Q: How can a small protein grip a surface that mixes an exposed loop, whose backbone is polar, with charged side chains and hydrophobic patches on helices? That is the problem posed by this site on an HTH hxlR-type domain-containing protein from Bacteroidota.

The target sequence is: MQEDKIEICPCQEAMDLMSGKWTMTIINTLMTGKMRFKVLERSIPGINTRMLVKELKQLEKTGVLIRTAYATVPPTVEYVLSEKGISLTPVLIAVQEWALKNIHTNNI

The starting minibinder, 93 residues long, is: MSLEEEFFSIFDELMNNFGFKEEKESYKKIFEEMVEGIASVEAFLKVARKIAEIHEERGQWETSLPFRITLNRLLKAFSRLRIEKLEEAEANQ

The two are predicted to dock like this:
């Protein structure tokens, strides 16, 4: 892929960052602060472990969230939005508000 | 139940069940002002993150799942209520 030669629309770059089925939901769930993996999984109805692991790896790779593993007993893994992830908050809120006004099924 | 009643019901649950009974009236005043003034979701999140930070600092991490679920329910309720208030403000013009 020769992506380094092409000027991509900034909107498209942002959409690519958030393109996963669960990406916006995960970011929205972490808006109120850090969460352990199990808390995050149980906070998102319909997600399974495999889907969550996949999405979290991608979000960590793109710098949207930070994963911290602690050598506690039992081991603890926490996820928190990075400064980059927090800066997405106004974008996600705008999307949510647009959806609430223009799509019948939001919040159900 | 109205969206405002739903929001403050979740708020009461959050304050009563997770160690915030003494701060409840102070936080209630803050959130009443946010609802009346149609505060941004970002302003709400600053307060919500502070509440989460205080809960963690008090060593209450054992209850973190129900606390975080309740806090995120409060965010969702605030977002819905804010949109309702914005629509009401527009209709009164």
């Amino acid at each position: 892929m020769q992506e380094d030669k092409i000027e991509i629309c900034p909107c498209q770059e942002a959409m690519d960052l958030m393109s996963g089925k669960w990406t916006m939901t995960i970011i929205n769930t972490l808006m109120t602060g850090k969460m352990r993996f199990k808390v995050l999984e149980r906070s998102i109805p319909g997600i399974n472990t495999r889907m969550l692991v996949k999405e979290l790896k991608q979000l960590e790779k793109t710098g949207v969230l930070i994963r911290t593993a602690y050598a506690t007993v039992p081991p603890t893994v926490e996820y928190v939005l990075s400064e980059k992830g927090i800066s997405l908050t106004p974008v996600l809120i705008a999307v949510q508000e647009w959806a609430l006004k223009n799509i019948h099924t939001n919040n159900i | 139940m109205s969206l405002e009643e739903e929001f403050f019901s979740i708020f009461d649950e959050l304050m009563n069940n997770f160690g915030f009974k003494e701060e409840k009236e102070s936080y209630k005043k803050i959130f009443e002002e946010m609802v009346e003034g149609i505060a941004s979701v970002e302003a709400f999140l600053k307060v919500a993150r502070k509440i989460a930070e205080i809960h963690e600092e008090r060593g209450q991490w054992e209850t973190s799942l129900p606390f975080r679920i309740t806090l995120n329910r409060l965010l969702k309720a605030f977002s819905r209520l804010r949109i309702e208030k914005l629509e009401e403000a527009e209709a009164n013009q």

A: Polar groups that lose their water need new hydrogen-bond partners, and hydrophobic patches need a close fit. The binder meets this surface with its third and fourth helices. All structures and outcomes discussed here come from a structural model, so they are plausible predictions that no measurement has confirmed.

Q: Binder R68, in helix 4, hydrogen-bonds to the target's loop backbone at T32, G33 and K34 and to the T32 side chain, while lying against G33, M35 and V39. What does R68Y do?

A: It is predicted to diminish binding greatly, and the model finds no reliable placement for the binder. A rigid ring with one hydroxyl probably cannot replace arginine's spread of hydrogen-bond donors. The starting design remains the parent, meaning the best so far, on which each new design is built and judged.

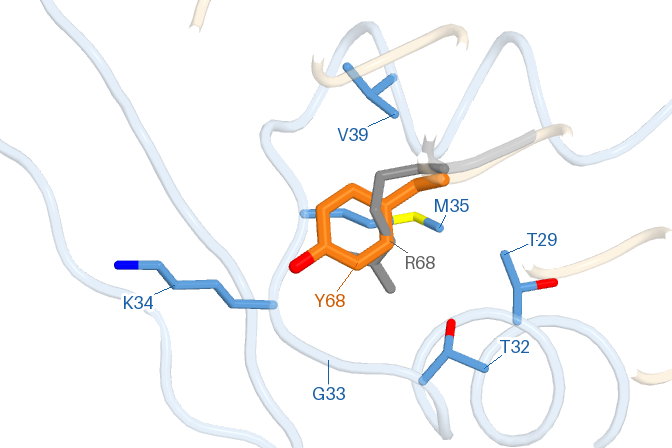
R68Y overlaid on the parent's pose, with the old side chain gray, the new one orange, and target residues, including T32, G33 and K34, blue. Throughout, dashed lines are the polar contacts of just the one model drawn; some don't hold up in repeat predictions, and the text doesn't count them.

Q: Binder L65 rests on target V39 and R42, and binder L71 and L75 on target T32. What about L65V+L71Y+L75F?

A: Computed binding goes down sharply, leaving no dependable complex. The aromatic rings may crowd target T32, or valine may be too short, but the blame cannot be assigned to one mutation.

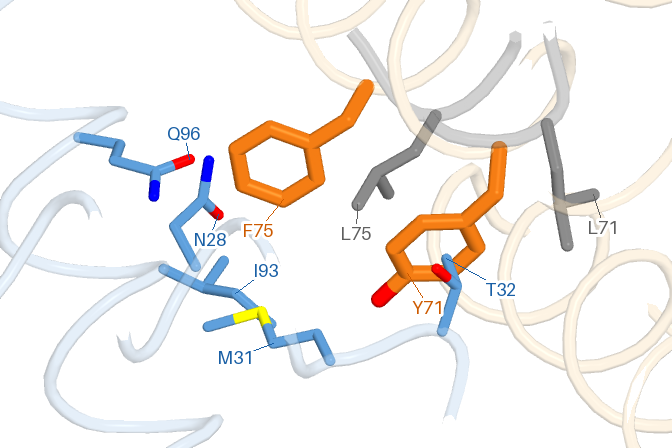
L71Y and L75F overlaid on the parent's pose, with target N28, M31, T32, I93 and Q96.

Q: And L75Q alone, changing one of those leucines against target T32?

A: This is a much poorer predicted binder, with no settled binding position. Glutamine is near leucine in size, so the likely cost is putting a polar amide where nonpolar packing is needed.

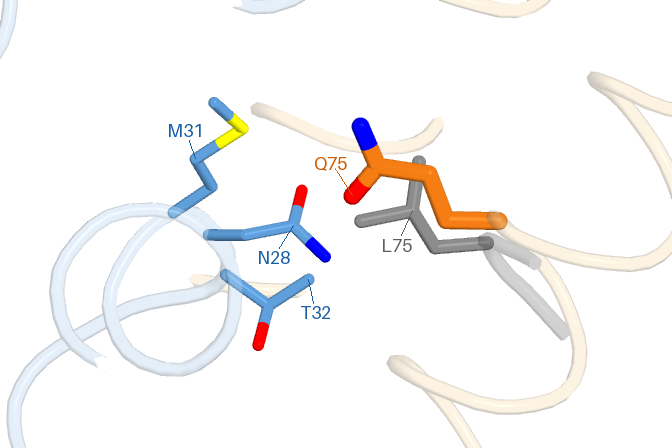
L75Q overlaid on the parent's pose, beside target N28, M31 and T32.

Q: Binder N72 hydrogen-bonds to target T32 and the backbone of target T29. How does N72W fare?

A: The mutation is predicted to be strongly deleterious, and the binder's placement becomes uncertain. Tryptophan is probably too large for this spot and unable to reproduce the small amide's hydrogen bonds.

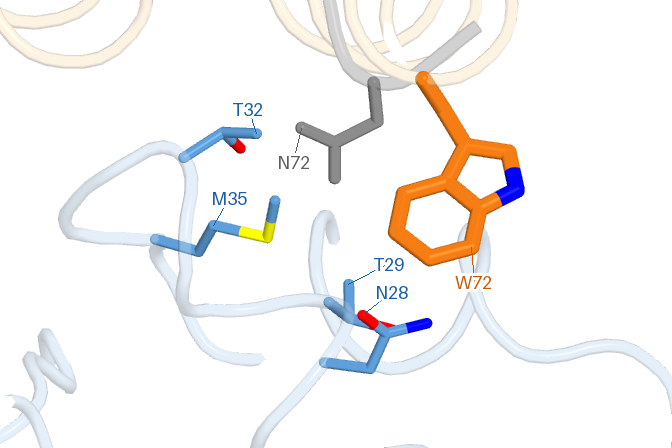
N72W with target N28, T29, T32 and M35.

Q: In helix 3, binder R49 hydrogen-bonds to the backbone of target M31 and leans on target T32. What happens with R49W?

A: By the model, this design is far less likely to bind, and no clear arrangement emerges. A bulky indole presumably cannot reach the backbone as the long, flexible arginine does.

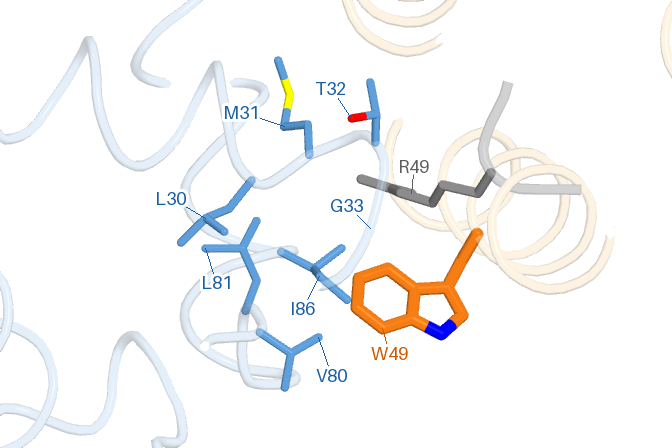
R49W among target residues including M31, T32, G33 and I86.

Q: What if binder R68, with its hydrogen bonds and packing along the target loop, undergoes R68M?

A: Computed binding goes down, and the complex is poorly defined. Methionine keeps a flexible chain but donates no side-chain hydrogen bonds, which suggests that packing alone is insufficient here.

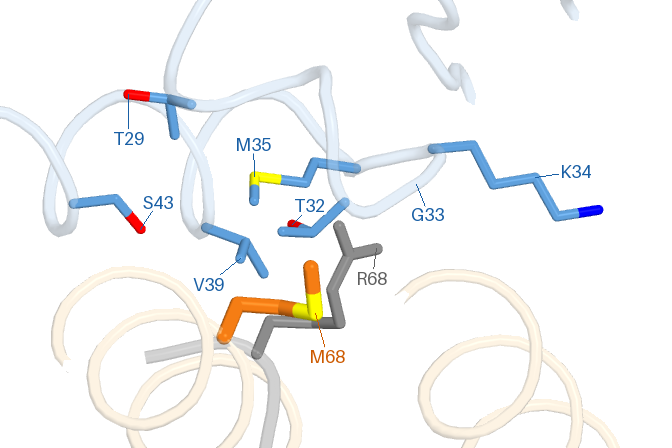
R68M with target residues including T32, G33, K34, M35 and V39.

Q: Farther along helix 4, binder R82 forms a salt bridge with target E97. What is the effect of R82N?

A: It is predicted to diminish binding, with no trustworthy pose to inspect. Asparagine is short and uncharged, so losing the salt bridge is the likely cause.

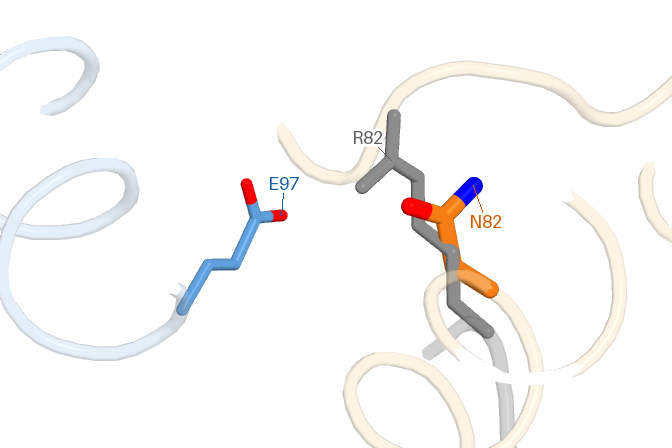
R82N with target E97.

Q: Binder S64 only grazes target V39. What does S64E do?

A: This mutation is predicted to boost binding. E64 forms a salt bridge with target R36 and packs against target V39, so its charge and extra reach probably both help. Elsewhere, binder R80 gains contact with target L100 and binder I83 with target K101, while binder L65 loses target V39. The design becomes the parent.

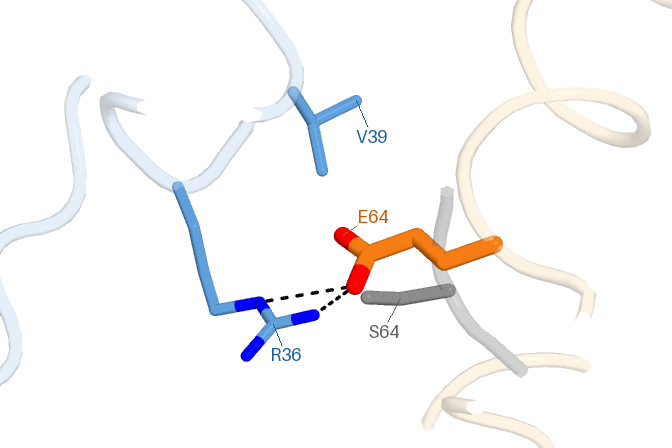
S64E with target R36 and V39.

Q: In that parent, binder I83 sits against target E97, L100 and K101. How does I83V compare?

A: It is a better predicted binder. Valine, shorter by a methylene group, touches the same residues, so the contacts do not explain the gain. The parent now carries S64E+I83V.

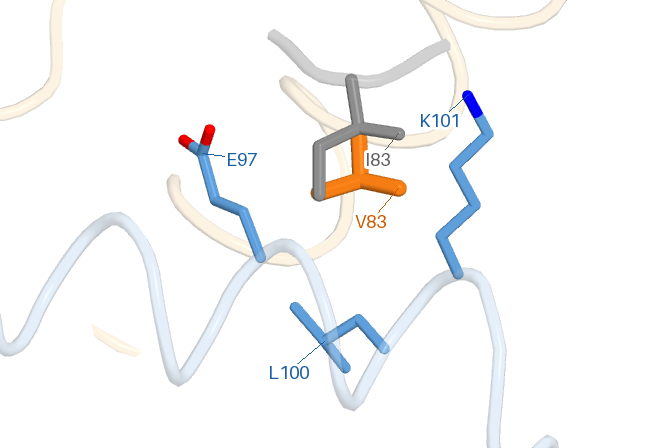
I83V with target E97, L100 and K101.

Q: Binder R49 still bonds to the backbone of target M31 and touches target T32. What about R49N?

A: That is predicted to be deleterious. N49 keeps the contact with target T32, and binder N72 now packs there too, but the bond to target M31 is gone. As with tryptophan, failure to reach that backbone is a plausible reason.

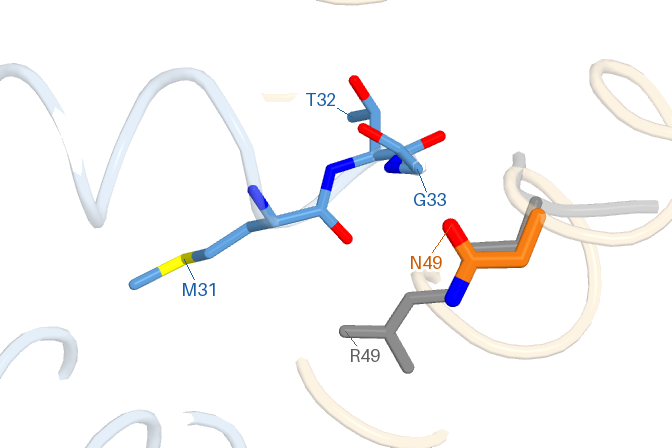
R49N with target M31, T32 and G33.

Q: Binder R68 has the same hydrogen bonds to the target loop as at the start. How does R68M behave in the current parent?

A: Computed binding goes down steeply, and the model cannot place the binder with confidence. S64E+I83V apparently does not compensate for removing arginine's donors.

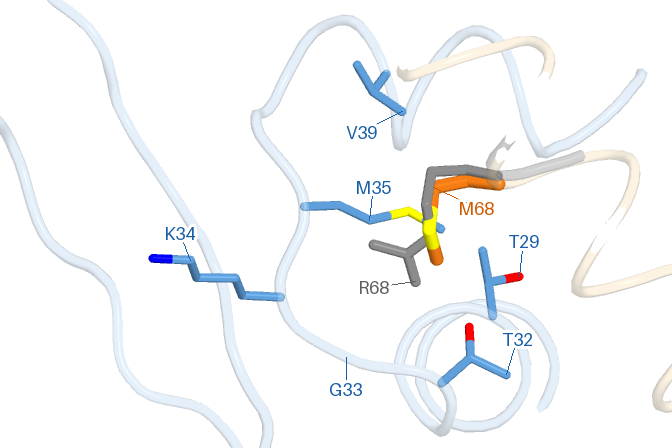
R68M overlaid on the parent's pose, with target residues including T32, G33, K34 and M35.

Q: Near the binder's C-terminus, E90 just brushes target K101. What comes of E90S?

A: It is predicted to be neutral, and the parent stays. S90 has no consistent contact with the target. Opposite charges that hardly meet at the rim probably contribute little.

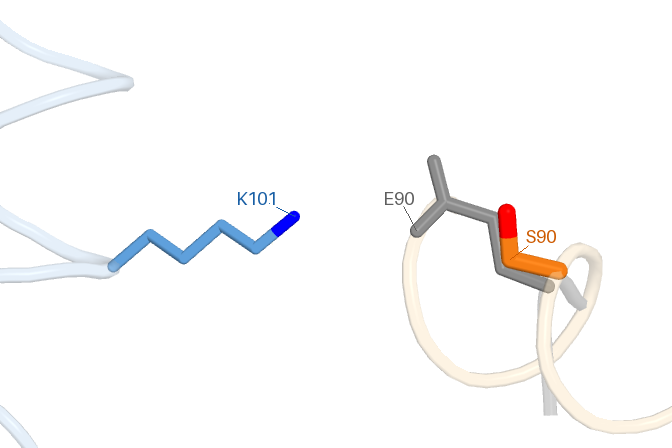
E90S with target K101.

Q: Binder E56 forms a salt bridge with target K34, near the like-charged target E78. Binder E64 pairs with target R36 and touches target V39, and binder R82 pairs with target E97. What does E56P+E64R+R82P do?

A: The model makes this design much less likely to bind and gives it no reliable pose. All these charge pairs are removed, R64 would face the positive target R36, and prolines can disrupt helices. Any of these could contribute, but their shares cannot be separated.

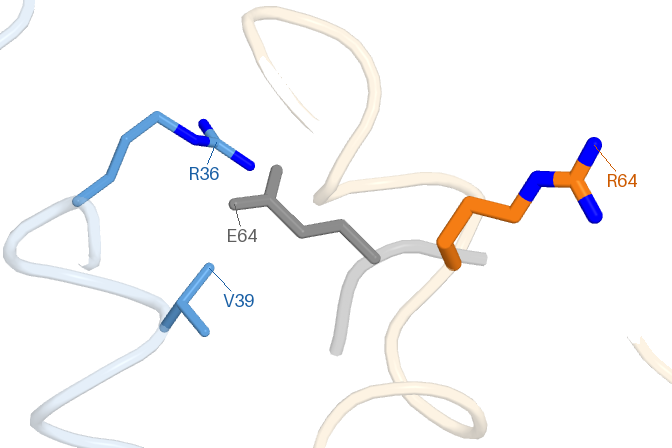
E64R overlaid on the parent's pose, with target R36 and V39.

Q: Returning to binder L75 and its packing against target T32, what about L75V?

A: Computed binding is about unchanged, so the parent keeps leucine. V75 only skims target T32, and binder E42 loses contact with target I93. Set beside L75Q, this suggests that nonpolar character matters more here than leucine's full length.

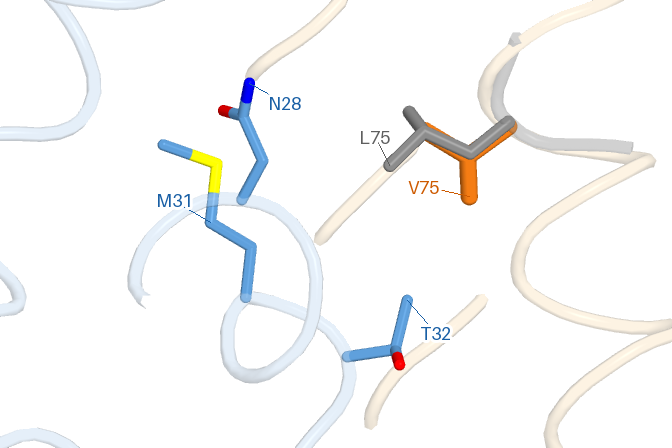
L75V with target N28, M31 and T32.

Q: Binder R68 bonds to the target loop, binder N72 to target T29 and T32, and binder R82 pairs with target E97. How does R68M+N72E+R82Y fare?

A: It is a far poorer predicted binder, without a well-defined complex. R68M alone has a large predicted cost in this parent and could account for the result, so little can be inferred about the other mutations.

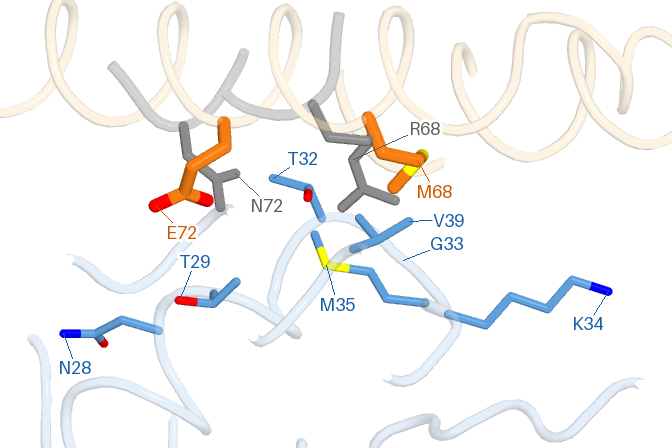
R68M and N72E with target residues including T29, T32, G33 and K34.

Q: Binder E56 pairs with target K34 near target E78. Binder S79 scarcely reaches target L100, while binder R80 rests against it. What happens with E56D+S79I+R80M?

A: The combination is predicted to be beneficial and becomes the parent. D56 keeps both the salt bridge and the like-charged neighbor, I79 lightly touches target Q96, E97 and L100, and M80 lies against target L100. Binder L75 gains target M31, while binder E42 loses target I93. A more hydrophobic surface around target L100 may help, though no mutation can be credited individually.

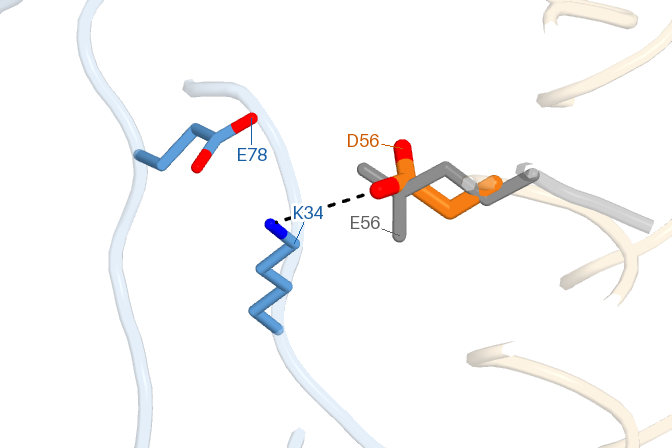
E56D with target K34 and E78.

Q: Here binder R68 hydrogen-bonds to the target's T32 side chain and its G33 and K34 backbone, and contacts its G33, M35 and V39. What does R68L do?

A: It is predicted to diminish binding severely, with no convincing placement, and the parent stays. Like tyrosine and methionine, leucine offers packing surface but probably leaves the loop's backbone oxygens without suitable partners.

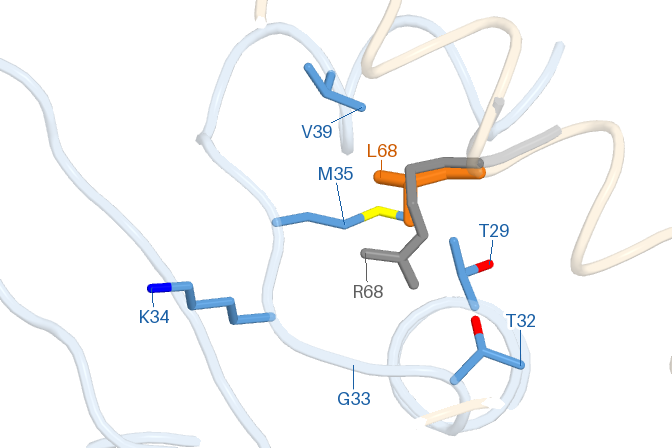
R68L overlaid on the parent's pose, with target residues including T32, G33, K34 and V39.

Q: Which design is best overall?

A: The one carrying E56D+S64E+S79I+R80M+I83V. It is a far better predicted binder than the start, and its interface is modelled with confidence.

Its sequence is: MSLEEEFFSIFDELMNNFGFKEEKESYKKIFEEMVEGIASVEAFLKVARKIAEIHDERGQWETELPFRITLNRLLKAFIMLRVEKLEEAEANQ

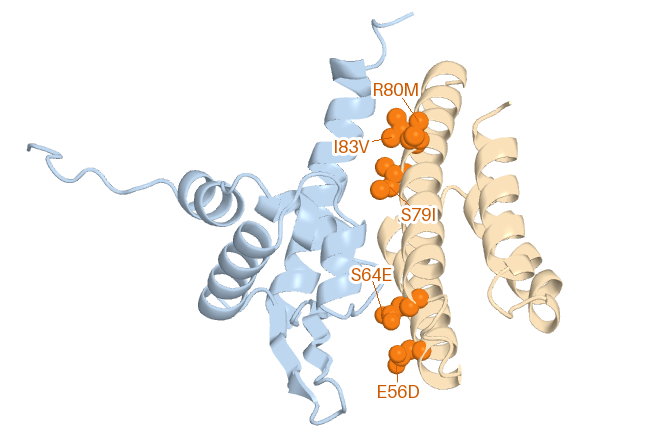
The whole final complex, with the target pale blue, the binder pale orange, and side chains that differ from the start as orange spheres.

Q: What does this target want from a binder?

A: The predictions favor hydrogen-bond donors aimed at the target's backbone from T29 to K34: arginine at binder positions 68 and 49, and a small amide at 72. Around them, binder L45, L71 and L75 supply nonpolar packing on target M31 and T32, with valine tolerated at 75. Binder V41 and E42 cover target I93 and P90, though no mutation tests their importance.

Complementary charge is favored on either side, with glutamate at binder 64 for target R36 and arginine at binder 82 for target E97. An acid at binder 56 also pairs with target K34, whereas the charge at binder 90 seems dispensable. Facing the target helix that bears E97 and L100, the model prefers valine at binder 83, and isoleucine and methionine at 79 and 80 as part of a combination with E56D.

The predictions argue against aromatic or purely hydrophobic replacements for the backbone-binding residues, a short amide at binder 49 or 82, and glutamine at binder 75. Helix prolines, a reversed charge at binder 64 and aromatic rings at binder 71 and 75 also look unfavorable, although that evidence comes only from combined mutations.